This talk is about the OmpR/PhoB-type domain-containing protein from Alphaproteobacteria.

Target: MILDPDRHLCKWKEQVVKLTVTEFLMIKALILRPGHVKSRDQLMDAAYGESVFLDDRTIDSHIKRLRRKFRVIDPDFDQIETLYGIGYRYGND

Starting design, a 92-residue minibinder and the first baseline: SYISEAQVDLIERLFRENYEAIRPYVEAAGGSEEEVLRIVREIAEENRREPGVSAQYAAIDVMDRLYDKYEMYNSDEVYRAQLSILLELRRQ

Everything said here about structure and binding was computed, and nothing was measured in the laboratory.

## Variant 1: S54V and L86Y

Two substitutions went in together. S54, in a binder loop, made only slight contact with the target's D55. L86, on the binder's helix 4, packed against Y48 and L54 of the target. This variant was less likely to bind, by the model, so the baseline stayed as it was. The model gave no placement it could trust, so there were no new contacts to read. Tyrosine is bulkier than leucine and carries a polar hydroxyl, which may have suited this largely greasy patch poorly.

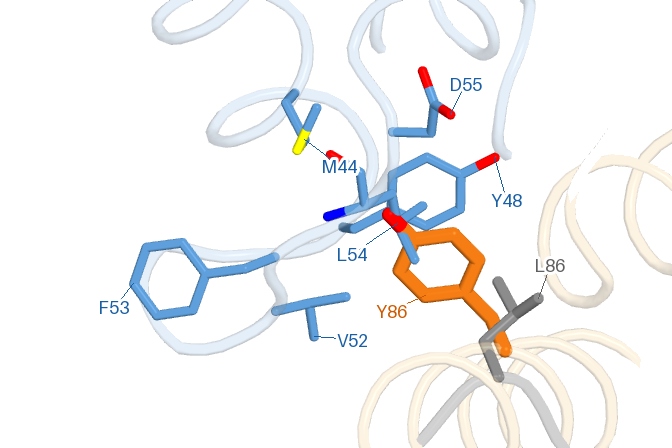
L86Y laid onto the earlier design's pose near target residues Y48, V52 and L54, with the old side chain in gray, the new one in orange and the target's residues in blue. Only one of the repeated predictions is pictured each time, with dashes for its possible hydrogen bonds; the discussion ignores those that don't recur across predictions.

## Variant 2: Q82M and L86F

Position 86 came up again, now as phenylalanine, alongside a substitution one helical turn earlier. Q82 had hydrogen-bonded to the target's T22, while L86 sat against Y48 and L54. The pair was predicted to be harmful, and the baseline was kept. Again the model was unsure where the binder sat. One likely factor is that methionine's side chain cannot replace glutamine's hydrogen bond to T22, though the pair does not separate the two effects.

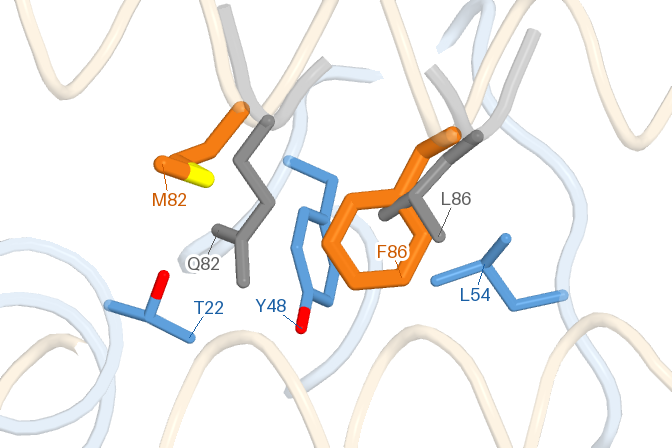
L86F and Q82M laid onto the earlier design's pose, with target residues T22, Y48 and L54.

## Variant 3: S75F and R90M

S75, in a loop, had only grazed the target's V21. R90, near the end of helix 4, lay against the target's F53. Together the substitutions were predicted to weaken binding, and the baseline did not change. No dependable pose came back. Phenylalanine is far larger than serine and may have been hard to fit beside V21, but the old contacts explain little here.

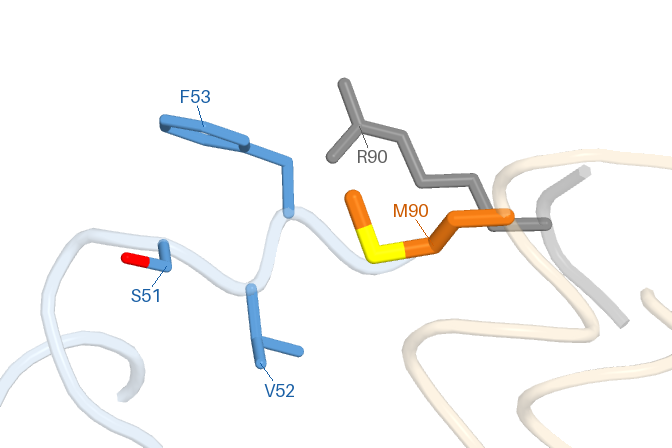
R90M beside target residues S51, V52 and F53.

## Variant 4: S54E and L86M

Here S54, lightly touching the target's D55, became glutamate, and L86, packed on the target's Y48 and L54, became methionine. The modelled interaction got weaker, so the same baseline went forward. The binding pose was too uncertain to list contacts. A negative charge placed near D55, which is also negative, probably did not help. Whether methionine did harm of its own cannot be told from this pair.

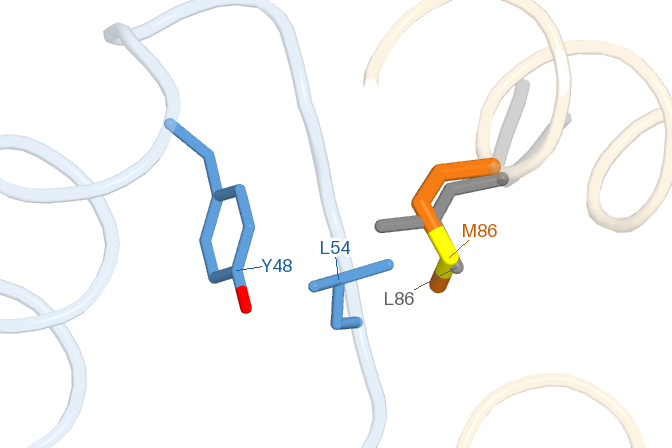
L86M laid onto the earlier design's pose, with target residues Y48 and L54.

## Variant 5: R65N and L83F

The binder's R65, on helix 3, had no steady contact with the target. L83, on helix 4, packed on the target's Y48 and V52. This combination was predicted to be deleterious, and the baseline held. The model did not commit to a pose. Since R65 had been doing little at the interface, the larger ring at 83 is the more natural suspect, but that is only an inference.

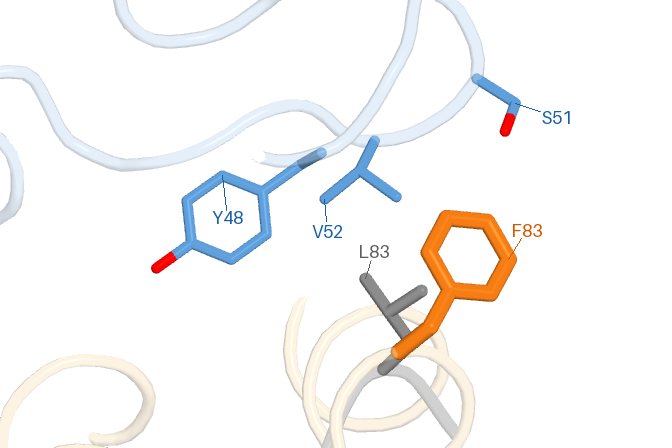
L83F beside target residues Y48, S51 and V52.

## Variant 6: E71D and N74D

Both substitutions were in the loop after helix 3. E71 formed a salt bridge with the target's K18, and N74 packed on the target's H8. The variant was predicted to bind less well than the baseline, which therefore remained. Its pose could not be relied on. Aspartate keeps the charge of glutamate but is shorter, so it may have reached K18 less easily.

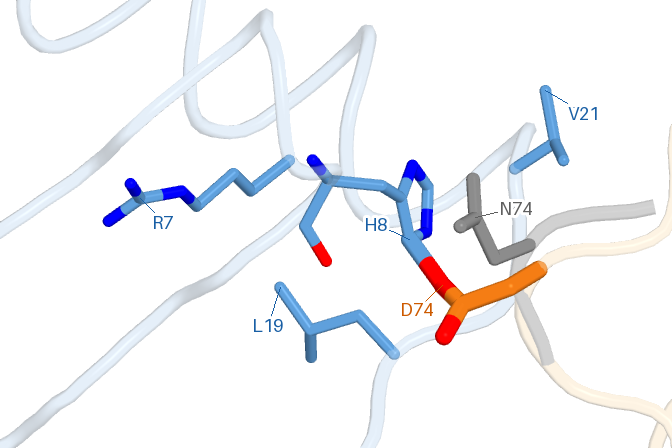
N74D near target residues R7, H8, L19 and V21.

## Variant 7: V53E and L83V

V53, in a loop, came only marginally near the target's R57. L83, seen before as phenylalanine, now became valine in place of a leucine that packed on Y48 and V52 of the target. By the model, this variant was less likely to bind, and the baseline was retained. No firm placement emerged. Glutamate near R57 has no obvious charge problem, so the smaller valine, with less surface to offer Y48 and V52, is a plausible weak point.

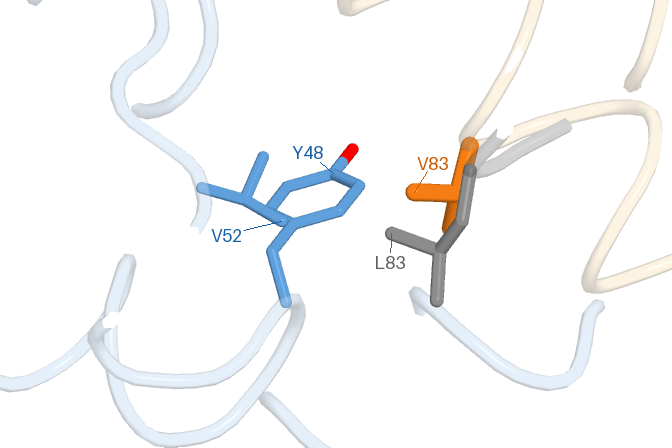
L83V beside target residues Y48 and V52.

## Variant 8: Q56S and R65Y

Q56, on helix 3, rested on the target's L54, and the binder's R65 still had no lasting partner. Changing both was predicted to be harmful, leaving the baseline in place. The model could not settle the complex. Serine is much shorter than glutamine and would probably lose much of the packing on L54. Tyrosine at 65 may have contributed too.

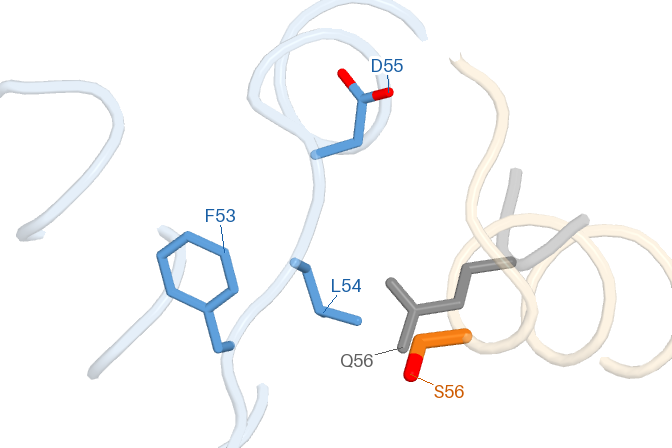
Q56S near target residues F53, L54 and D55.

## Variant 9: R65I and N74L

This variant replaced two polar residues with greasy ones: the binder's R65, without a steady contact, and N74, which packed on the target's H8. It was predicted to weaken binding, and the baseline was unchanged. Once more, the pose was not trustworthy. Leucine cannot offer the polar group that asparagine had beside H8, which may matter at this loop.

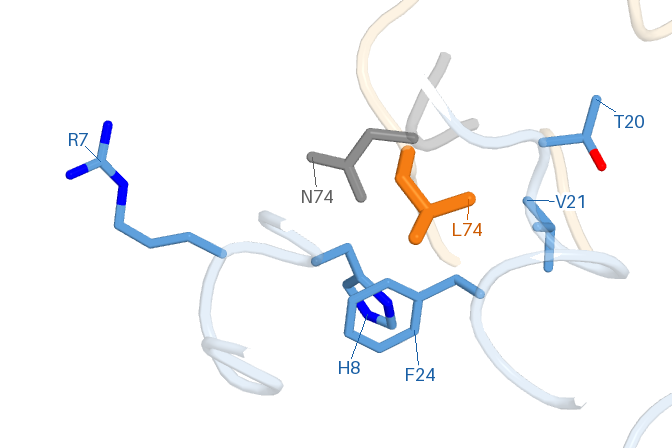
N74L near target residues R7, H8, T20, V21 and F24.

## Variant 10: D64M and Y67Q

Both sites were on helix 3. D64 made a salt bridge with the target's R65 but also sat close to the target's E23, a like charge. Y67 packed on the target's T20. The pair was predicted to strengthen binding by a large margin, and this variant became the new baseline. M64 now packed on S61, H62 and R65 of the target, while Q67 still packed on T20. Elsewhere, the backbone hydrogen bond from G52 to the target's R57 was lost. Removing the negative charge near E23 while gaining packing may explain the result, although the two substitutions were not tested apart.

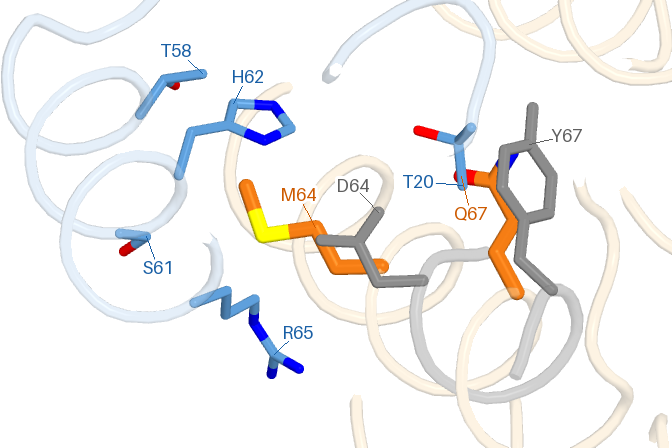
D64M and Y67Q with target residues T20, T58, S61, H62 and R65.

## Variant 11: I60V and R90H

I60, on helix 3, packed on the target's T58. In the new baseline, R90's side chain hydrogen-bonded to the backbone of the target's S51. Changing both was predicted to be beneficial, and the variant was carried forward as the baseline. V60 packed on L54 as well as T58, and G52 regained its backbone hydrogen bond to the target's R57. H90 made only faint contact with F53. The contacts gained around helix 3 may have outweighed the one lost at position 90.

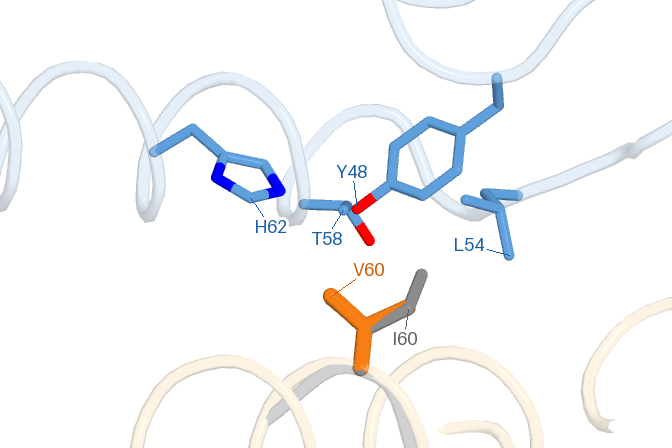
I60V with target residues Y48, L54, T58 and H62.

## Variant 12: N74Q and D76P

N74 packed on the target's H8, while D76, in helix 4, scarcely met V21. This variant was more likely to bind, by the model, and replaced the baseline. Q74 packed on H8 and L9, its side chain hydrogen-bonded to the backbone of R7, and its own backbone paired with that of L19. P76 still made only slight contacts, with H8 and V21. Glutamine's extra length probably helped it reach more of the target, though proline's share is unknown.

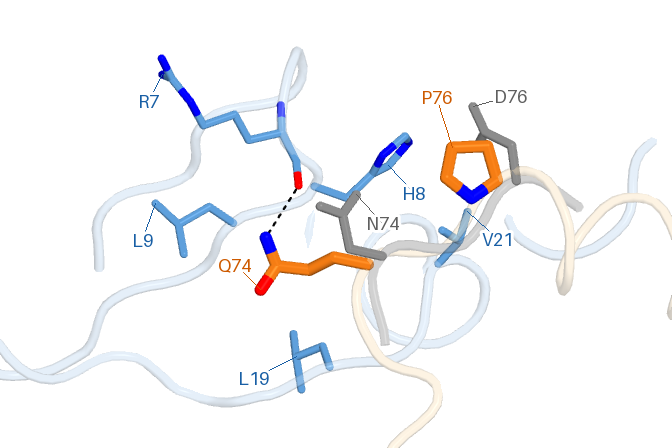
N74Q and D76P with target residues R7, H8, L9, L19 and V21.

## Variant 13: Q67Y and Q82E

Q67 packed on the target's T20, and Q82 hydrogen-bonded to T22. Substituting both was predicted to be strongly deleterious, so the baseline stayed. Curiously, both direct contacts survived: Y67 still packed on T20, and E82 still hydrogen-bonded to T22. But D68 lost its salt bridge with the target's K69. That loss may be part of the reason, but it hardly accounts for so large a drop.

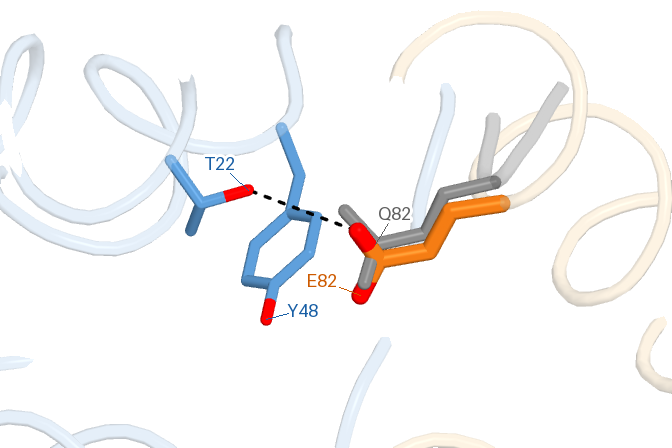
Q82E with target residues T22 and Y48.

## Variant 14: Q67Y and Q74N

Tyrosine was tried at 67 again, replacing the glutamine on T20. Q74, with its contacts to R7, H8, L9 and L19, went back to asparagine. The modelled interaction became far weaker, and the baseline was not replaced. Y67 kept its packing on T20, but N74 kept only the packing on H8. The shorter side chain probably could not span the same stretch of target.

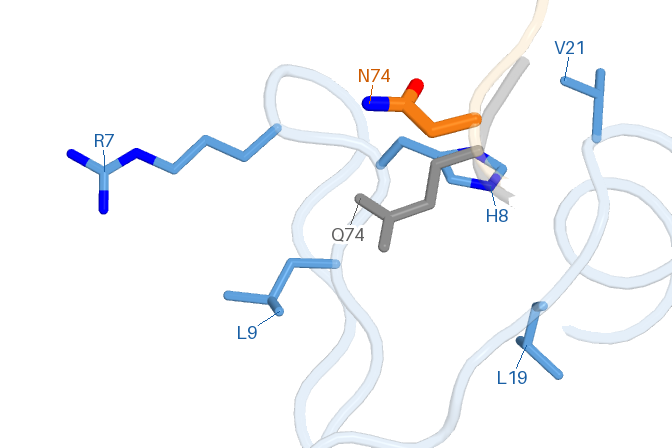
Q74N with target residues R7, H8, L9, L19 and V21.

## Variant 15: D61E and Q74E

D61, on helix 3, came only slightly near the target's R65. Q74 was again the residue joined to R7, H8, L9 and L19. The variant was predicted to weaken binding, and the baseline stood. E61 gained a hydrogen bond to the target's S61, yet E74 kept only its packing on H8. Glutamate is about as long as glutamine, so the neutral amide, and not length alone, seems to matter at 74.

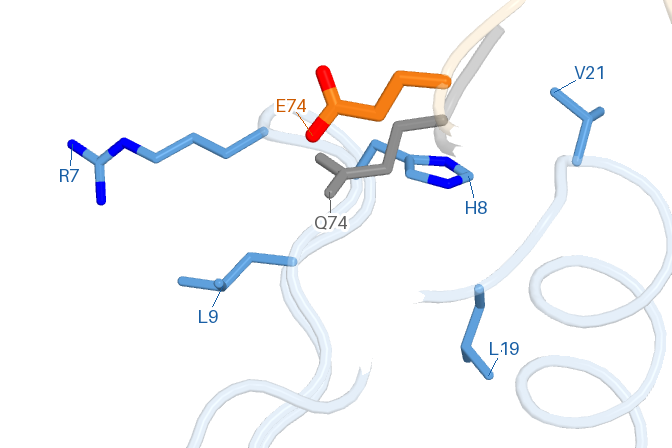
Q74E with target residues R7, H8, L9, L19 and V21.

## Variant 16: Q67H and L86F

Q67 packed on T20, and L86 now packed on Y48, V52 and L54 of the target. This pair was predicted to be very harmful, and the baseline was kept. H67 and F86 held all of those contacts, but E71 lost its salt bridge with K18, and D68 lost its own with K69. Fewer charge pairs may have played a part. The contacts at 67 and 86 themselves do not explain the drop.

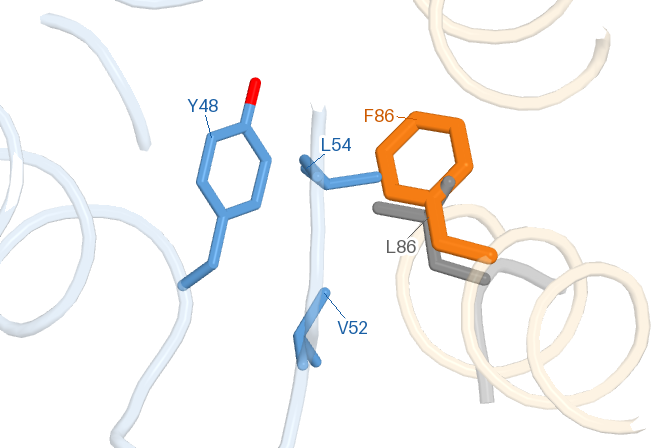
L86F with target residues Y48, V52 and L54.

## The final design

The best design overall was the variant with N74Q and D76P, which also carried D64M, Y67Q, I60V and R90H. It was predicted to bind far better than the starting design.

Final design: SYISEAQVDLIERLFRENYEAIRPYVEAAGGSEEEVLRIVREIAEENRREPGVSAQYAAVDVMMRLQDKYEMYQSPEVYRAQLSILLELHRQ

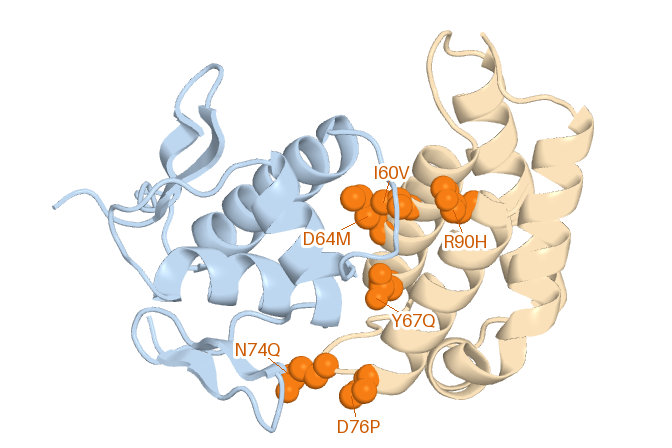
The whole final complex, with the target in pale blue, the binder in pale orange and the side chains that differ from the start as orange spheres.

## What this target wants from a binder

The predictions favor a greasy face on helix 4, with leucines at 83, 86 and 87 against Y48, S51, V52 and L54 of the target. Phenylalanine and valine at 83, and tyrosine, phenylalanine and methionine at 86, appeared only in losing pairs, so leucine is the safer choice, though no swap was tested alone.

On helix 3, they favor valine at 60, uncharged methionine at 64 and glutamine at 67. Tyrosine and histidine at 67 kept the contact with T20 yet came with large predicted losses, always beside a second substitution.

At 74, glutamine's length and neutral amide look well matched to R7, H8, L9 and L19; asparagine, aspartate, glutamate and leucine all fared worse in their pairs. Acidic residues belong at 68 and 71, facing the target's R65, K69 and K18. Extra negative charge near D55 or E23 is best avoided, as is giving up the polar side chain at 82 that bonds to T22.